# Mutating a nanobody against a Bacteroidales NucA/NucB deoxyribonuclease

The target is deoxyribonuclease NucA/NucB from Bacteroidales, possibly a single domain: MKEVDADTHKVEVTISKSDYPETGQHIEDAIVSGKPDIVTIARDKAKQNRANSLRGIKTRPKLDRDEWPMAMFKEGGTNADIRHISASDNRGAGSAIGNALIDYPNGTKVKVIIKNR

Starting nanobody (both chains are numbered sequentially): DVQLVESGGGLVQAGGSLRLSCAASGFTFSDYIMYWGRQAPGKGREWVSGILDSSSYAAYASSVKGRFTISRDNAKNTLYLQMNNLKPEDTALYYCVKRNESSDGSGSFNDDFFYWGQGTQVTVSS

Co-folded model of the target and the binder:
Amino acid sequence: MKEVDADTHKVEVTISKSDYPETGQHIEDAIVSGKPDIVTIARDKAKQNRANSLRGIKTRPKLDRDEWPMAMFKEGGTNADIRHISASDNRGAGSAIGNALIDYPNGTKVKVIIKNR
Amino acid sequence: DVQLVESGGGLVQAGGSLRLSCAASGFTFSDYIMYWGRQAPGKGREWVSGILDSSSYAAYASSVKGRFTISRDNAKNTLYLQMNNLKPEDTALYYCVKRNESSDGSGSFNDDFFYWGQGTQVTVSS
């Protein structure tokens, strides 16, 4: 990961569509439709954000309701884009993103980059 | 200061084509996802298309998919929209759009988290 702004603690997280095709495609679709690709860590808001984003959206067998921005980010919640994707893809990608950011505090800005292949 | 200057609009008959351009300045164009939005008479602003800063992926509103193509030239700081098979319902003021870095979590295309150009008018007659 690298910082992209000289005056802020901004990190980059790269998500490969070869590793996580459904999550990667969901995020890519969301950001080209206007959702942010620069997000802010806010773990203390994650439970409320998830409740707000998933309200009224039914579960489906073997699928998770993927959110972009994710609930761990300030930009998540009510206005997040929701897509049903395979549970294994969603949980794998969520763990990879969470682990990549584990040492960064709330308030850290993160740019998400989607790579093909 | 951010400037987005659209051009290429005009009057065209249904079935015709136009190519819109947007000259960008005041920011590092190649670092930003870019969008086209439009506003038809009496309607709110709507998203038309978006393209990654890398140009590796683009998406379109269902009403224009297959007819419009977004592209960018990062060396020229220019965004394009090729519009083919135009229909009267495509009549609108077309805007080049950039997302601001400061965001409080709103993802709404019509919010204050976007810079919009002045627009270029596209009018499609039947």
């Amino acid at each position: 990961m690298k910082e992209v702004d000289a005056d802020t603690h901004k990190v980059e997280v790269t998500i490969s569509k070869s590793d996580y095709p459904e999550t990667g495609q969901h995020i890519e679709d969301a950001i080209v439709s206007g959702k942010p690709d620069i997000v802010t860590i806010a773990r203390d808001k994650a439970k409320q954000n998830r409740a707000n984003s998933l309200r009224g959206i039914k579960t489906r067998p073997k699928l998770d309701r993927d959110e972009w921005p994710m609930a761990m980010f300030k930009e998540g919640g009510t206005n997040a884009d929701i897509r049903h994707i395979s549970a294994s893809d969603n949980r794998g990608a969520g763990s990879a993103i969470g682990n990549a950011l584990i040492d960064y505090p709330n308030g850290t800005k993160v740019k998400v980059i989607i790579k093909n292949r | 200061d951010v400037q987005l200057v659209e051009s290429g609009g005009g009057l065209v008959q249904a079935g015709g084509s136009l190519r819109l351009s947007c000259a960008a300045s005041g920011f590092t164009f190649s670092d930003y996802i870019m969008y086209w939005g439009r506003q038809a008479p009496g309607k709110g602003r709507e998203w038309v298309s978006g393209i990654l800063d890398s140009s590796s992926y683009a998406a379109y509103a269902s009403s224009v998919k297959g007819r419009f193509t977004i592209s960018r030239d990062n060396a020229k700081n220019t965004l394009y929209l090729q519009m083919n098979n135009l229909k009267p319902e495509d009549t609108a003021l077309y805007y080049c759009v950039k997302r601001n870095e400061s965001s409080d979590g709103s993802g709404s295309f019509n919010d204050d988290f976007f810079y919009w150009g002045q627009g270029t008018q596209v009018t499609v007659s039947s």

All structures and outcomes here are computed rather than measured, so real binding may differ.

1. D31E+S102T is predicted to be harmless but no help, and the starting design remains the baseline. CDR1 residue 31 makes a backbone hydrogen bond to target Lys111 as either Asp or Glu, so side-chain length probably matters little. CDR3 residue 102 has no lasting target contact in either form.

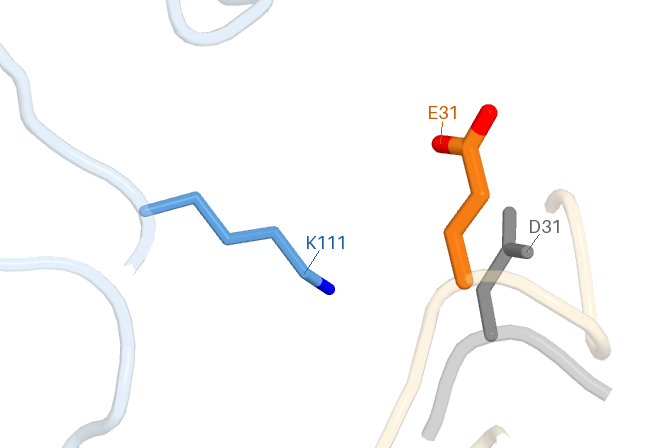
D31E beside target Lys111, with the old side chain gray, the new one orange and target residues blue. The close-ups each come from a single predicted structure, whose polar contacts are dashed; a bond that most other predictions lack is treated as absent in the text.

2. Y35W+R99S is predicted to weaken binding greatly. In the baseline, CDR1 Tyr35 hydrogen-bonds to the backbone of target Ile31 and lies against Val32, Ser33 and Gly34. CDR3 Arg99 bonds to the backbone of target Gly34 and rests on Lys35 and Pro36. The mutant cannot be placed reliably, perhaps because Trp lacks the hydroxyl and Ser the reach for those bonds.

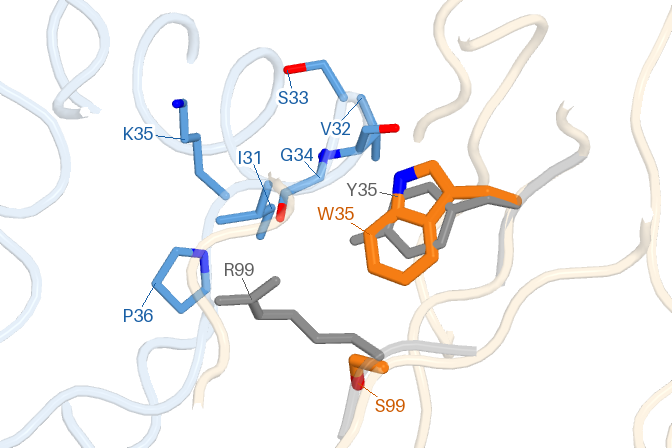
Y35W+R99S overlaid on the baseline pose, with target Ile31 through Pro36.

3. Y57R+F114W is much less likely to bind, by the model. CDR2 Tyr57 hydrogen-bonds to Gln25 and Asp29 on a target helix while covering Glu28 and Val32, and CDR3 Phe114 sits against target Gly34. No dependable complex emerges for the mutant. Arg might seem suited to that acidic helix, but it gives up the ring; the bulkier Trp could also be responsible.

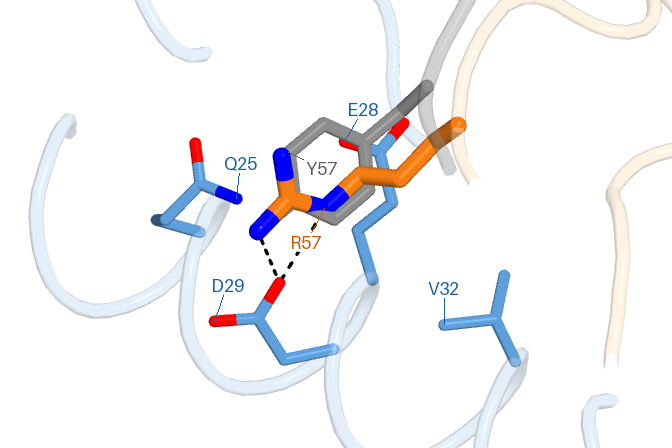
Y57R with target Gln25, Glu28, Asp29 and Val32.

4. L52Y+G107T is computed to be strongly unfavorable. CDR2 Tyr52 touches target Glu28, Ile31 and Val32 just as Leu did, and CDR3 residue 107 stays peripheral. Elsewhere, binder Asp31 and Asp53 lose their bonds to target Lys111, and binder Asp104 loses its salt bridge to target Lys74. Added bulk may nudge the loops out of position.

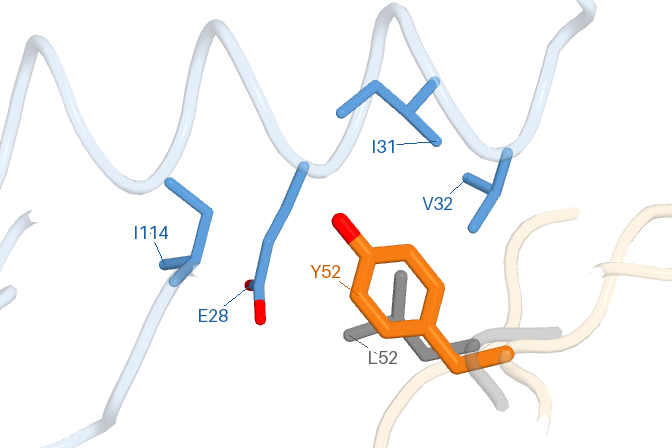
L52Y among target Glu28, Ile31, Val32 and Ile114.

5. I33V+E101D is predicted to improve binding and becomes the baseline. Shortening CDR1 Ile33 to Val keeps its hydrophobic contact with target Ile31 and drops the one with Asp37. CDR3 residue 101 goes from grazing target Ile38 and Lys109 to grazing only Ile38. Withdrawing a nonpolar group from a carboxylate could help, but neither mutation is tested alone.

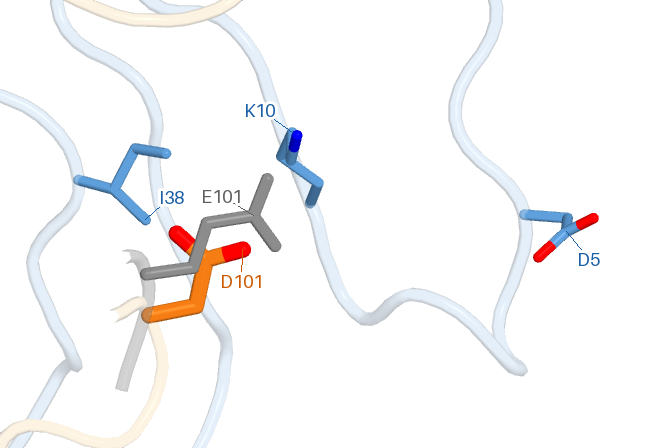
E101D with target Asp5, Lys10 and Ile38.

6. Y57P+F109L is predicted to impair binding severely, leaving no trustworthy pose. Proline cannot reproduce the hydrogen bonds from Tyr57 to target Gln25 and Asp29, and it constrains the CDR2 backbone. CDR3 Phe109 only brushes target Ser33 in the baseline, which makes position 57 the likelier cause.

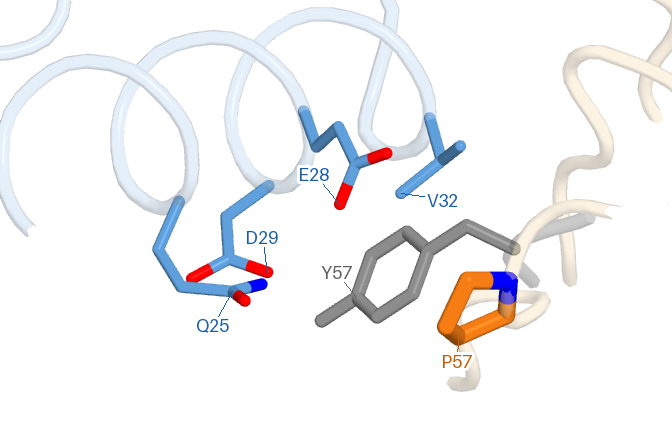
Y57P superimposed on the baseline pose, near target Gln25, Glu28, Asp29 and Val32.

7. G50I+L52F is predicted to be very harmful. Both CDR2 positions face target Val32: Gly50 just reaches it, while Leu52 nestles against it, Glu28 and Ile31. The model cannot settle on a binding mode for the mutant. Although hydrophobic groups generally suit a valine, there may be no room for larger ones here.

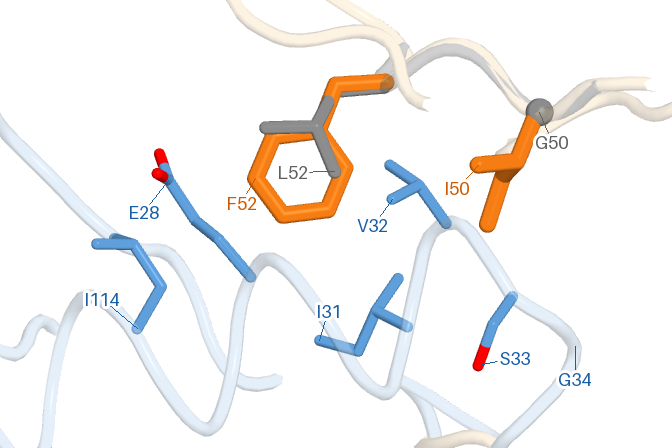
G50I+L52F laid onto the baseline pose, with target Glu28, Ile31 through Gly34, and Ile114.

8. Y57S+G105Q is less likely to bind, by the model. Ser57 touches and hydrogen-bonds to target Glu28, but loses the tyrosine's contacts with Gln25, Asp29 and Val32. A hydroxyl without the ring apparently spans too little of the helix. In CDR3, Gln105 gives up glycine's faint contact with target Lys74.

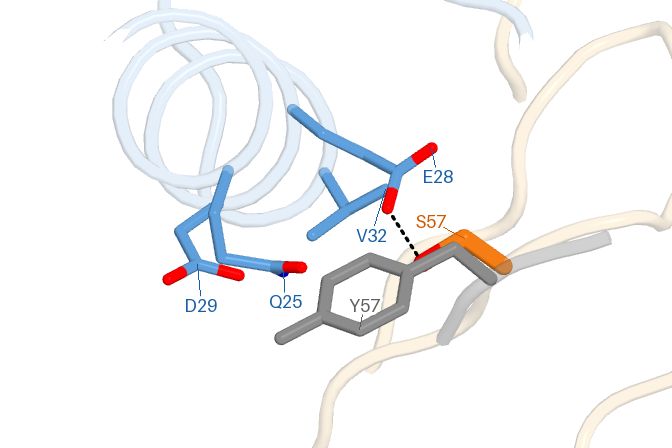
Y57S facing target Gln25, Glu28, Asp29 and Val32.

9. V33M+G105Y is computed to be highly unfavorable. Met33 keeps target Ile31 and again reaches Asp37. Where Gly105 only skimmed target Lys74, Tyr hydrogen-bonds to target Lys35 and leans on Pro36 and Glu75. The nanobody also shifts, so these new contacts may come at the expense of the overall fit.

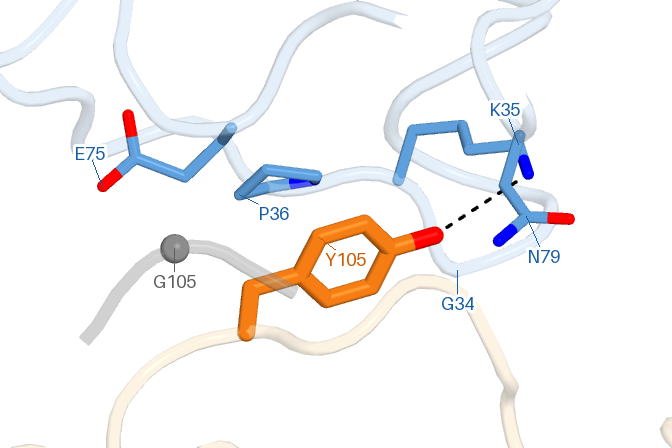
G105Y with the old binder laid onto the new pose, near target Gly34, Lys35, Pro36, Glu75 and Asn79.

10. S102D+D104S is predicted to strengthen binding, and both mutations join the baseline. Residue 102 loses a glancing contact with target Lys109. Asp104, salt-bridged to target Lys74 in the starting design, only grazes it by this stage, as does its replacement Ser. The pair moves a negative charge along CDR3, but these contacts do not explain the gain.

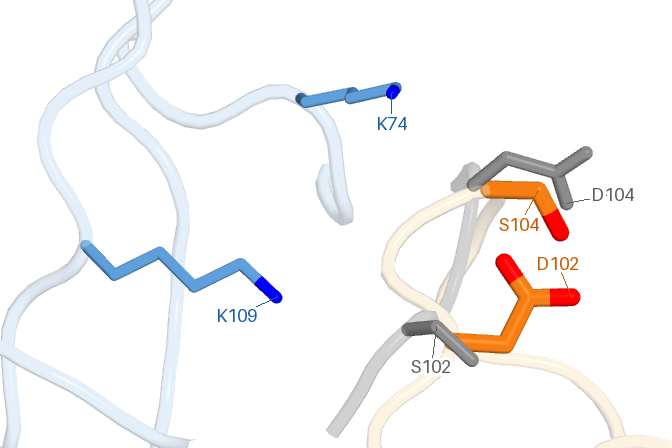
S102D+D104S with target Lys74 and Lys109.

11. G50S+I51M is predicted to weaken binding sharply. Both original CDR2 residues make only marginal contact with target Val32, yet the mutant has no reliable placement. Even Ser may be too large at position 50, or Met51 may disturb the loop's support; the contacts cannot tell us.

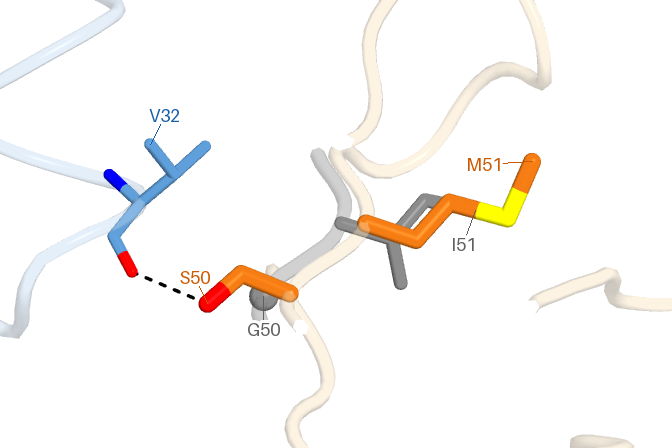
G50S+I51M next to target Val32.

12. Y35F+R99F is far less likely to bind, by the model, which finds no convincing complex. Phe35 lacks the hydroxyl that bonds to the backbone of target Ile31, and Phe99 cannot replace arginine's bond to the backbone of target Gly34. As with mutant 2, this suggests that the end of the target helix needs hydrogen-bond donors.

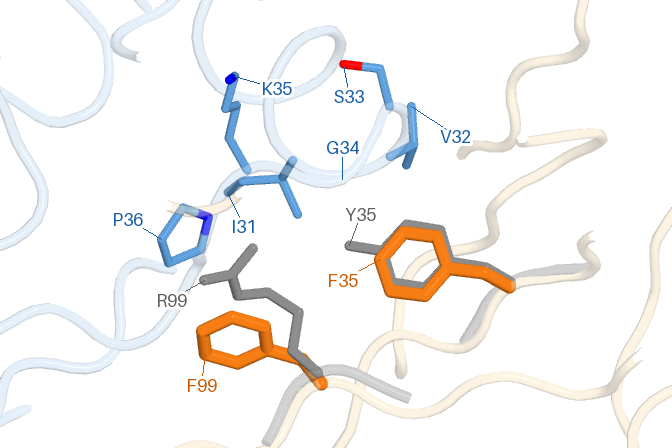
Y35F+R99F along target Ile31 through Pro36.

13. G50F+D101N is predicted to be very harmful, and its binding geometry is uncertain. Asp101 only skirts target Lys109 in the baseline, though losing its charge could matter. More plausibly, a ring replacing Gly50 crowds target Val32, consistent with the Ile and Ser mutants there.

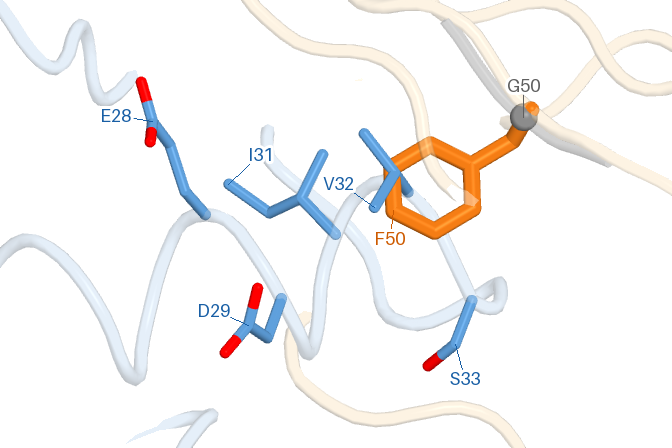
G50F overlaid on the baseline pose, with target Glu28, Asp29, Ile31, Val32 and Ser33.

14. Y57R+F109Y is predicted to impair binding greatly. Arg57 forms salt bridges with target Glu28 and Asp29, but loses Gln25 and Val32 and approaches the like-charged Lys17. Residue 109 trades a faint touch on target Ser33 for one on Glu75. The pose moves, costing framework Trp47 its packing against target Val32 and binder Gly107 a backbone bond to target Lys35. Charge pairing seems a poor substitute for the tyrosine's fit.

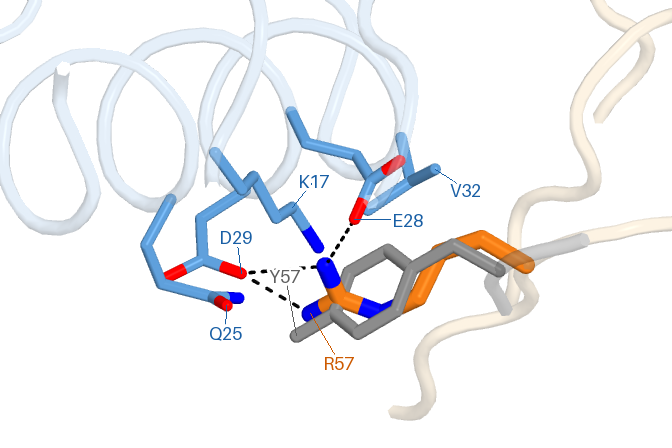
Y57R with target Lys17, Gln25, Glu28, Asp29 and Val32.

15. D53P+D101S is computed to be unfavorable. CDR2 Asp53 sits near the like-charged target Asp37 but forms a salt bridge with Lys111, whereas Pro makes no steady contact. Ser101 still grazes target Lys109 and now also Glu3 and Val4, while binder Gly107 loses its bond to target Lys35. The salt bridge may be worth more than relief from the repulsion.

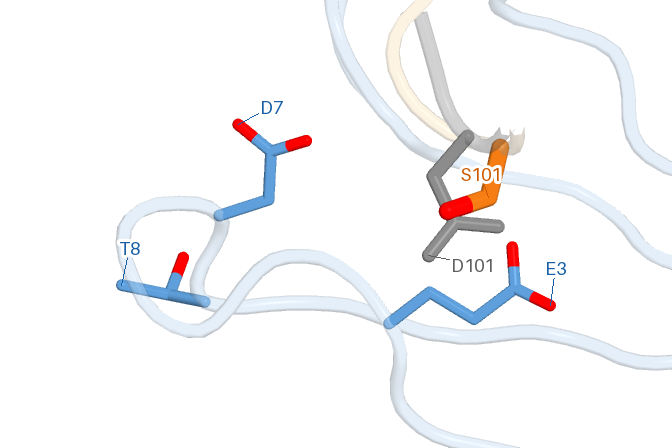
D101S near target Glu3, Asp7 and Thr8.

16. L52T+R99M is predicted to weaken binding severely. Thr52 scarcely reaches target Glu28 and Val32, against which Leu was seated. Met99 lies along target Lys35 and Pro36 but lacks arginine's hydrogen bond to the Gly34 backbone. Either loss could account for the result.

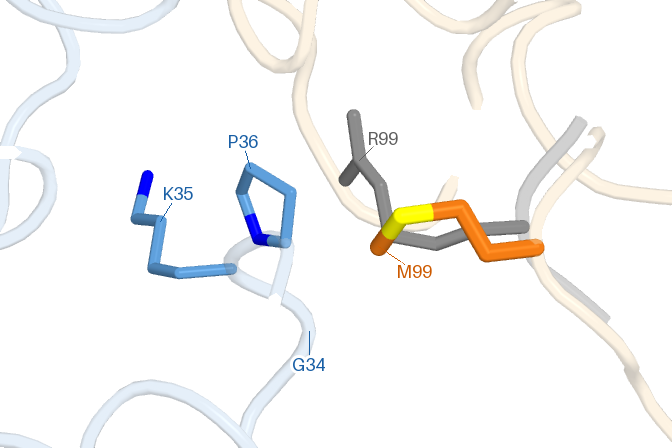
R99M beside target Gly34, Lys35 and Pro36.

The best design is mutant 10, carrying I33V+E101D+S102D+D104S: DVQLVESGGGLVQAGGSLRLSCAASGFTFSDYVMYWGRQAPGKGREWVSGILDSSSYAAYASSVKGRFTISRDNAKNTLYLQMNNLKPEDTALYYCVKRNDDSSGSGSFNDDFFYWGQGTQVTVSS

By the model, it is much more likely to bind than the starting nanobody, although its interface is predicted with only moderate confidence.

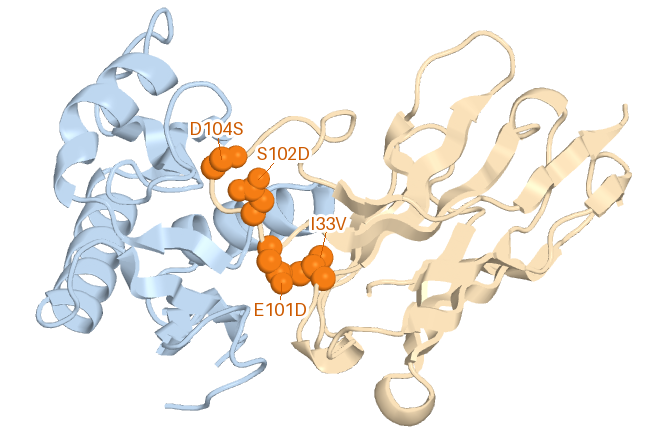
The final complex, with the target pale blue, the binder pale orange and the side chains of I33V+E101D+S102D+D104S as orange spheres.

The predictions favor a binder that surrounds target Val32 and hydrogen-bonds to the backbone where that helix turns into a loop. Binder Tyr35, Trp47 and Arg99 supply the bonds, to target Ile31, Val32 and Gly34 respectively, so these positions appear to need donors of suitable reach. Along the helix, the favored binder residues are a hydroxyl-bearing aromatic at 57, a medium aliphatic at 52, a small hydrophobe at 33 and glycine at 50. At the edges, binder Asp31 and Asp53 hold target Lys111, while binder Ser106 and Gly107 bond to target Glu75 and Lys35.

The predictions disfavor added bulk near target Val32, a shorter side chain at binder position 52, removal of the backbone-binding donors, and exchanging Tyr57 for a positive charge. Because the mutations come in pairs, these preferences are inferences. The predicted gains come from modest changes in CDR1 and at the CDR3 rim that leave the central hydrogen bonds intact.